A minibinder for an actinomycete GNAT acetyltransferase

The target is an acetyltransferase of the GNAT family from Actinomycetes. The site spans several β-strands and the helices beside them, mixing nonpolar side chains and exposed backbone with charged residues. The binder is a helical miniprotein of 67 residues. All structures and binding outcomes here are predictions, with no experimental measurements behind them.

Target sequence: METTLRVRLLRPDDTATLDAVFDGLSARSRYLRFHSPMPRLSGTLRRGLLRIDDHDRLALVAEAATGTGTWEPVGIARLVRTAAREAELAVAVVDAWQRRGVGRVLLTALRVAARARGVDRLVAYVLAENAAARELIAQTFPLCTTRRDGAVVVMTCHLTDDLTLTVDDLVA

Starting binder: MSSIARQLIRLPLIEIILIARRGGITEREAREFQEFIDEVDEGFPDDPLLREVVERAQEVLREARRR

Predicted structure:
Amino acid sequence: METTLRVRLLRPDDTATLDAVFDGLSARSRYLRFHSPMPRLSGTLRRGLLRIDDHDRLALVAEAATGTGTWEPVGIARLVRTAAREAELAVAVVDAWQRRGVGRVLLTALRVAARARGVDRLVAYVLAENAAARELIAQTFPLCTTRRDGAVVVMTCHLTDDLTLTVDDLVA
Amino acid sequence: MSSIARQLIRLPLIEIILIARRGGITEREAREFQEFIDEVDEGFPDDPLLREVVERAQEVLREARRR
């Protein structure tokens, strides 16, 4: 079954979308284990996560078509600019949608958005045990180096520009 | 699973560090930043992704509030 995905900018007032993604990160596991839903994001955590703009602190949301004319939020990618041409990234995909291409779509869109805003380097902090996240990042950003820092791997990804990178782009 | 959510929560902590280092934060901003830091520290104690950033954010905010 083909899944239709779209990506858009998260807005500072998109509280319902943020809540839906956060609830989906572990809602099924917690419900089955504890017979209760995941506690909702507190107002404090929500306000911090929605402290975003379109320049230095941006976020993208991936949404999947439900088949009933609505769209379900299924993942978020974010960046925070840390230097003139560098930003830290984070990505999260709801549990039910993992390994279905959502992370790749989000990070590909984030790469484009970061380049448009003058960012050359994205840095990710990932648990060393999280092979899926490390593979996703490495596959999305082919010029990526890693450094182990205890339980965390720091991945530094140099963004490539399609206009400057391949002979095929020039010949085509 | 919760490691993915923690990656997202790390970024507002980085933002707090950057803003507080520049200085000139209002008392309202300082309270909001402190509340965020405290809630992350309480919700995710000793988390490998968050521990050092929480500690650094606390230190930088403490210094910013002394001015």

Binder helix 1 lies across the target's strands, helix 2 meets the target helix around T44, and the following loop reaches target Y125 and L127. Mutations are always in the binder. Each trial is made from, and compared with, the best design so far, called the reference.

Trial 1 combines L11V, E29Q and E39Q. Computationally, this binder compares very unfavorably with the reference. Binder L11 rests against target R78, L79, V80, E88, L89 and A90, whereas the shorter valine meets target L49 instead. The pose shifts: binder Q29 reaches target T44, and Q39 lacks the glutamate's hydrogen bond to target S42. Lost strand packing is a plausible cause, though no mutation is tested alone.

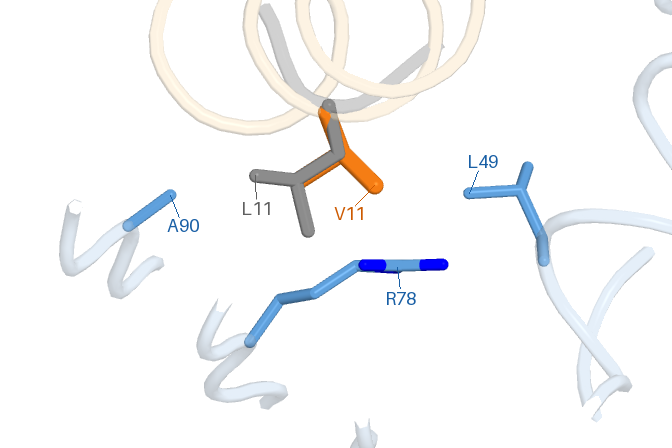
L11V near target L49, R78 and A90, with the old binder laid onto the new pose (old side chain gray, new one orange, target residues blue). Here and below, any dashes link polar atoms that lie close in one sampled model; some don't hold up in repeat predictions, and the text doesn't count them.

In trial 2, the variant with I4A, R10E and L11W behaves in prediction as a severely compromised binder. It has no reliable placement, so its contacts are unknown. In the reference, binder I4 touches target A92 and binder R10 forms a salt bridge with target E88. Reversing that charge probably repels E88, and tryptophan may overfill the leucine's space.

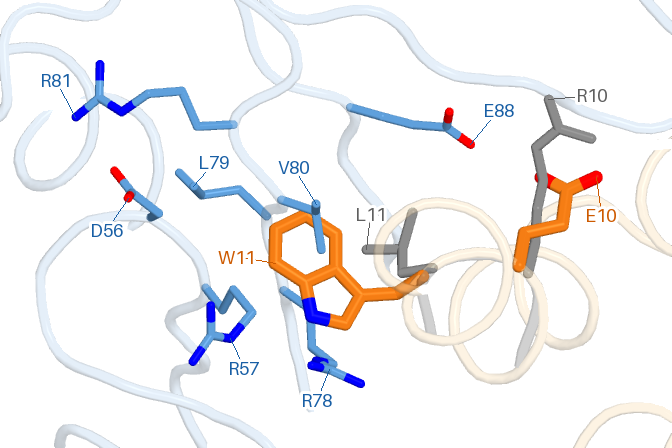
L11W and R10E laid onto the reference pose, beside target R78, V80 and E88.

Trial 3 brings S3R, L11F and L18A, and the modelled variant looks like a far worse binder than the reference. No dependable pose emerges. The original S3 and L18 touch target L127 and T82, toward opposite ends of binder helix 1. A rigid ring may fit poorly at position 11, but either flanking change could contribute.

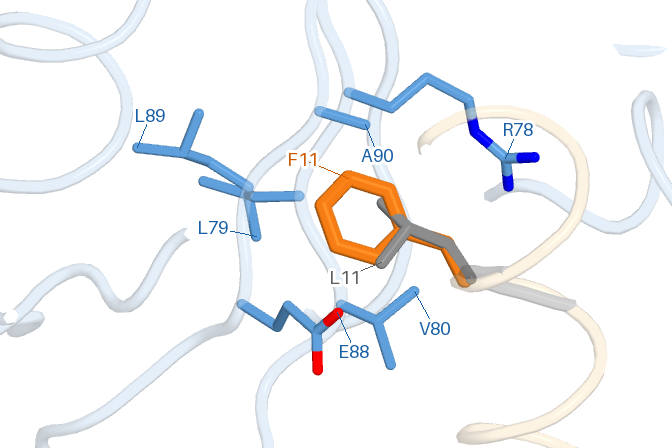
L11F laid onto the reference pose, among target R78, V80, E88 and A90.

Trial 4, with R10K, E15N and E39K, is likely a major setback, and the binder cannot be placed with confidence. Lysine keeps the charge at position 10 but lacks arginine's flat guanidinium group. Binder E15 had lain against target R57 and V80, and binder E39 had hydrogen-bonded to target S42. Removing both acids may also suit this arginine-rich site poorly.

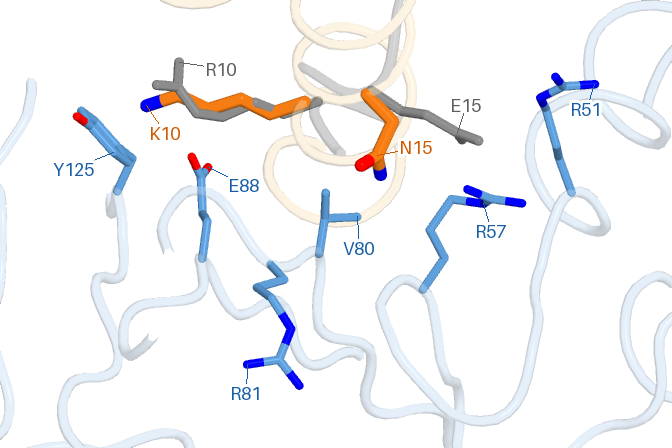
E15N and R10K laid onto the reference pose, near target R57, V80, E88 and Y125.

Under I4Q, in trial 5, predicted affinity moves upward. Glutamine keeps the isoleucine's contact with target A92 and adds a hydrogen bond to the backbone of target V93, while binder L8 gains contact with target F22. An amide can pair with exposed strand backbone as a hydrocarbon cannot, which probably explains the gain. I4Q is carried forward.

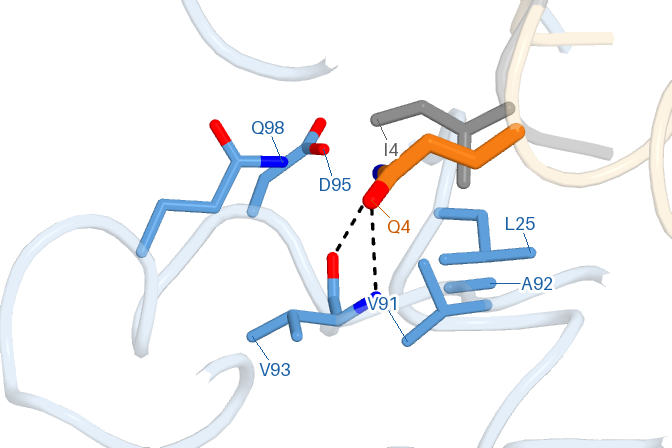
I4Q beside target V91, A92 and V93.

Trial 6 makes I19F, F36Y and L49G, and computed binding compares very unfavorably with the new reference. Binder F19 finds no steady partner, and Y36 keeps the phenylalanine's contacts with target T44, L45 and G48. Binder L49 had covered target Y125, V126, L127 and V152; glycine only grazes that patch, and neighboring P48 loses target L127. The stripped loop is the likeliest cause.

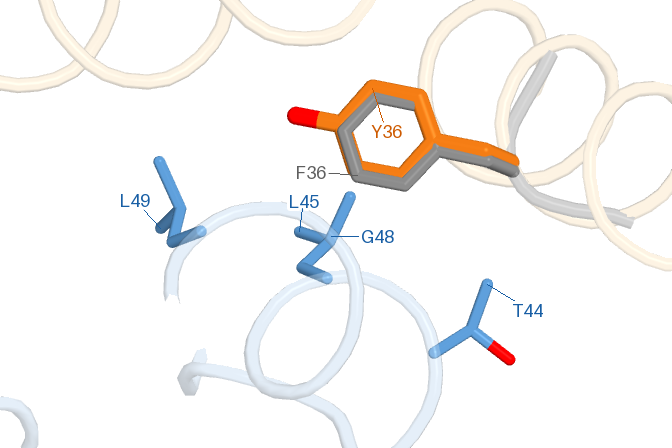
F36Y against target T44, L45, G48 and L49.

In trial 7, variant P12V is predicted to behave as a badly compromised binder. Proline in helix 1 sits against target G48 and L49, whereas valine meets target F22, L41 and L45, and binder E39 loses its packing against target T44. With these neighbors, valine seems to seat the helix differently.

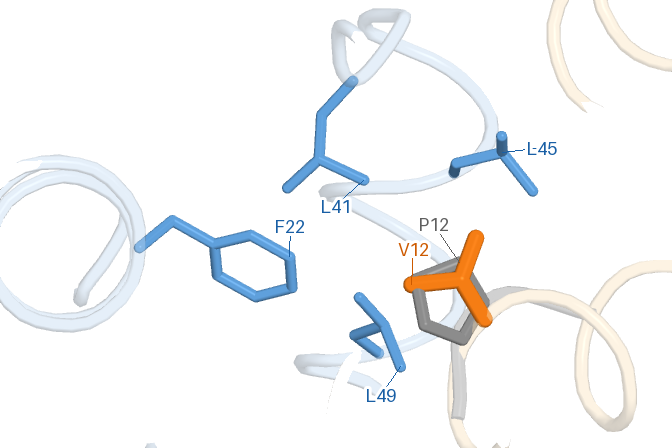
P12V near target F22, L41, L45 and L49, with the old binder laid onto the new pose.

The S3E variant of trial 8 looks, in the model, neither better nor worse than the reference. Serine already touches target L127 and hydrogen-bonds to target N130. Glutamate keeps both and adds a bond to the L127 backbone, a gain perhaps offset by the cost of desolvating its charge. It is not kept.

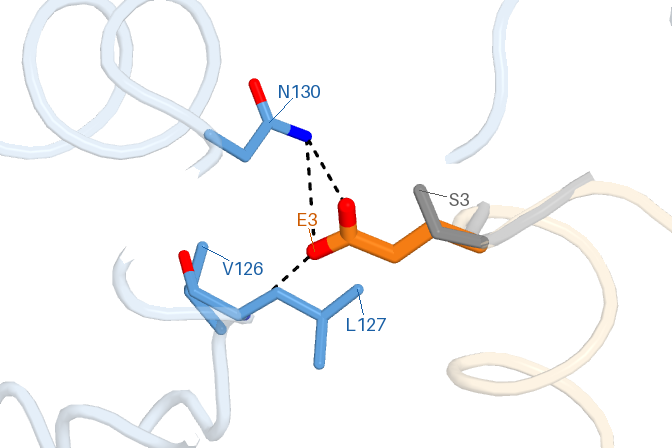
S3E beside target V126, L127 and N130.

Trial 9, combining L11Y, L18F and E32D, is likely a large setback. There is no trustworthy pose to inspect. Aromatic rings replace the leucines facing target V80 and T82, and the acid that paired with target R51 is shortened. Crowding at position 11 would fit the earlier results.

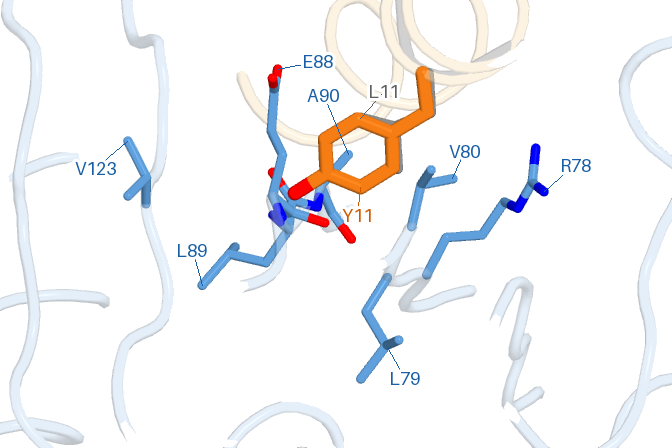
L11Y laid onto the reference pose, among target R78, V80, A90 and V123.

Under R10Q, in trial 10, predicted affinity drops sharply, and no convincing pose remains. Binder R10 had lain against target E88 and Y125, and neutral glutamine cannot reproduce its salt bridge to E88. This lone mutation shows that the arginine matters, probably through both charge and reach.

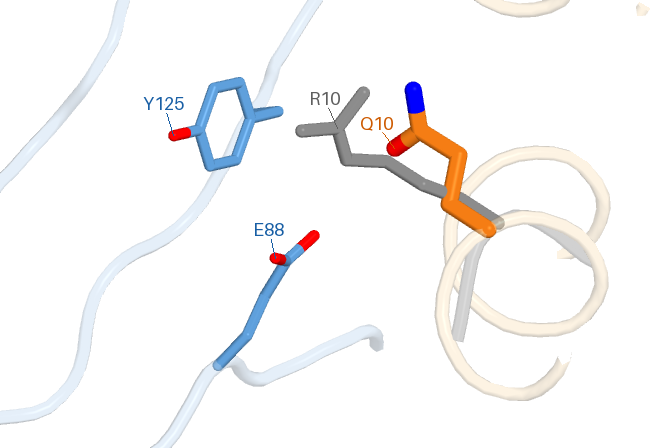
R10Q laid onto the reference pose, beside target E88 and Y125.

Trial 11 carries Q7R, L11F and E15K, and computationally it binds far less favorably than the reference. Its placement is uncertain. Binder Q7 had hydrogen-bonded to the backbone of target V91 and Y125, and binder E15 had paired with target R57. Arginine may not fit the former role, lysine would face a like charge, and position 11 again holds a ring.

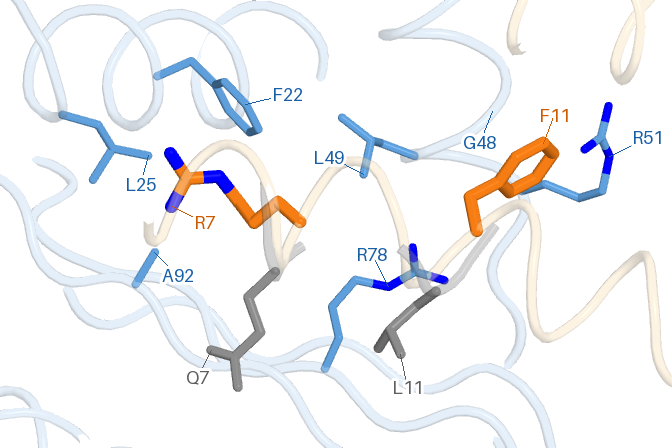
L11F and Q7R laid onto the reference pose, near target F22, L49, R78 and A92.

In trial 12, the variant with S3P, F33R and F36L behaves as a compromised binder in prediction. Proline loses the serine's hydrogen bond to target N130, arginine puts a positive charge beside target R51, and leucine keeps target T44 and L45 but no longer reaches G48. Any of these could contribute, and new contacts elsewhere apparently do not compensate.

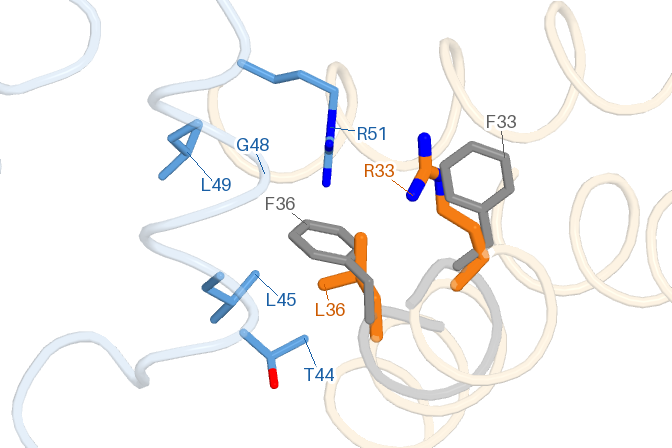
F36L and F33R near target T44, L45, G48 and R51.

The E55R variant of trial 13 looks computationally like an equally good binder. Position 55, on helix 3, makes no lasting target contact with either side chain, which probably explains why the charge reversal is tolerated. The reference stays.

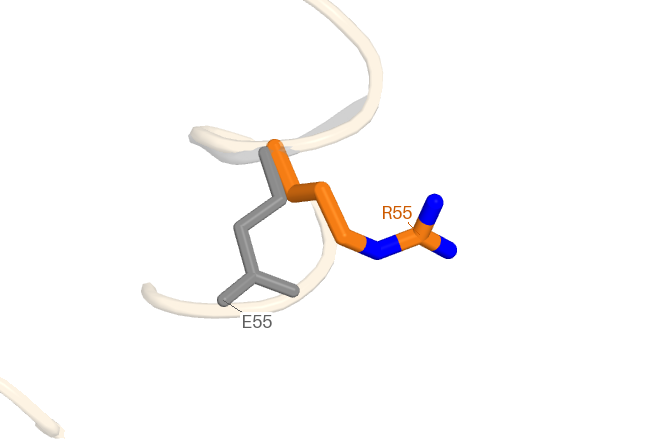
E55R, with no target residue close enough to be drawn.

Trial 14, with P12V, E15A and I19E, is likely an improvement. Binder I19 had only brushed target R57, whereas E19 forms salt bridges with both R51 and R57. Alanine at 15 gives up its predecessor's bridge but fits against target R57 and V80. Valine at 12 now retains the proline's contacts with target G48 and L49. Since P12V alone did badly, moving the acid one helical turn along may let valine sit differently, although the separate contributions are unresolved. All three mutations join the reference.

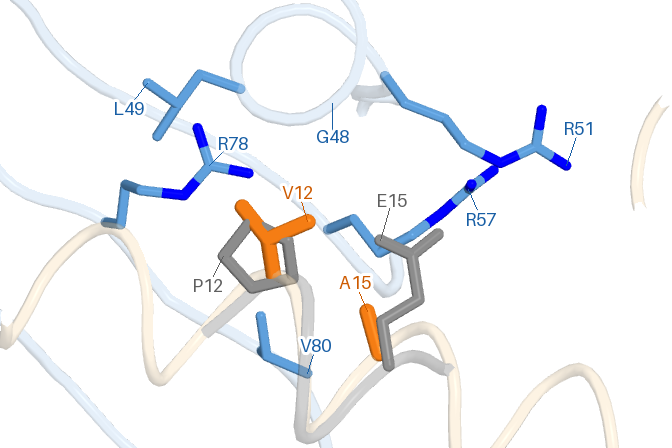
E15A and P12V near target G48, L49, R51, R57 and V80.

Under S3E, applied to this reference in trial 15, predicted affinity hardly moves. Glutamate again keeps the hydrogen bond to target N130 and adds one to the backbone of target L127, without a clear benefit. Serine stays.

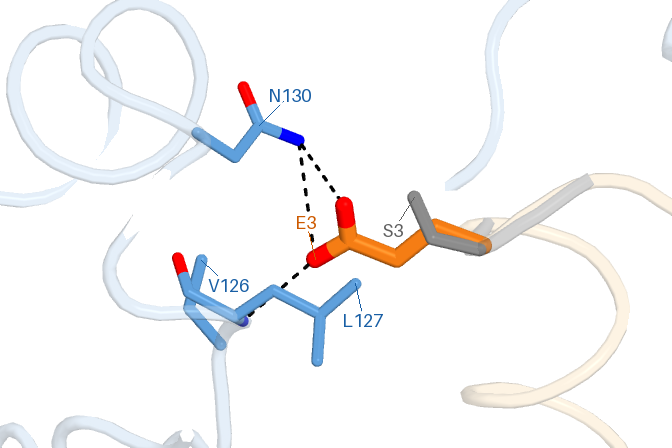
S3E next to target V126, L127 and N130.

Trial 16 joins S3E with A5G and L18V, and computed binding is comparable to the reference. Binder E3 makes the same contacts as in the previous trial, glycine loses most of the alanine's contact with target F22, and valine still reaches target T82. The effects may be small or may cancel, and none of the mutations is kept.

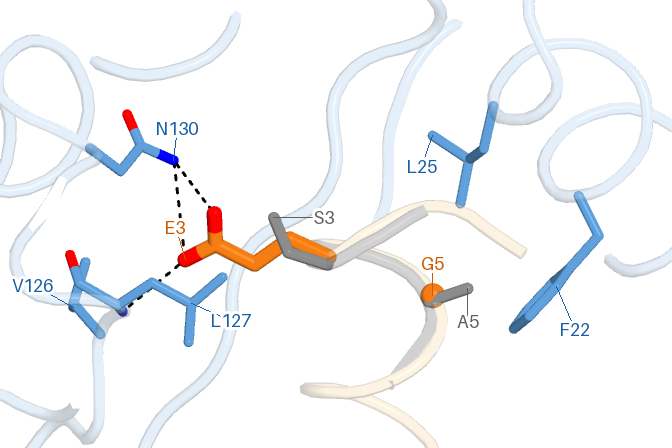
S3E and A5G near target F22, L25, L127 and N130.

The best design is that of trial 14, which carries I4Q, P12V, E15A and I19E. It is predicted to bind better than the start, with a confidently modelled interface.

Final binder: MSSQARQLIRLVLIAIILEARRGGITEREAREFQEFIDEVDEGFPDDPLLREVVERAQEVLREARRR

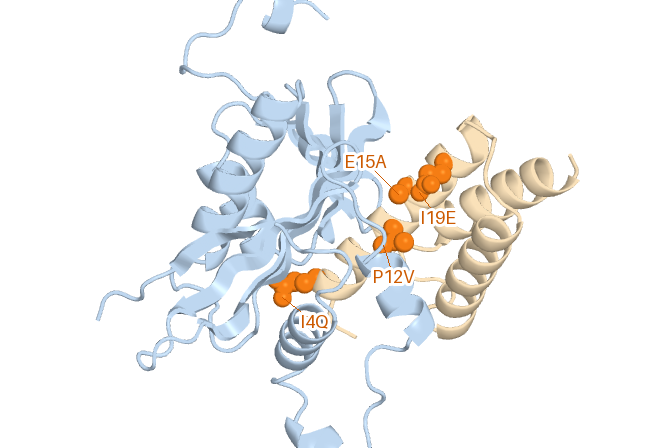
The final complex, with the target pale blue, the binder pale orange and the side chains that differ from the start as orange spheres.

The predictions favor a binder whose first helix carries most of the interface. It needs arginine at 10 against target E88 and Y125, and apparently leucine at 11 on the strands around target V80 and A90. Glutamine at 4 bonds to the backbone of target V93, and Q7 to that of target Y125. Glutamate at 19, accompanied by alanine at 15 and valine at 12, suits target R51 and R57. Beyond this helix, binder F36 and E39 hold the region of target T44 and L45, and nonpolar L49 covers the patch around target L127. Positions 3 and 55 tolerate glutamate and arginine, respectively.

The predictions argue against replacing R10 or introducing V12 by itself. Less certainly, because these changes came with others, they also disfavor valine or an aromatic ring at 11, glycine at 49, and positive charges facing target R51 and R57.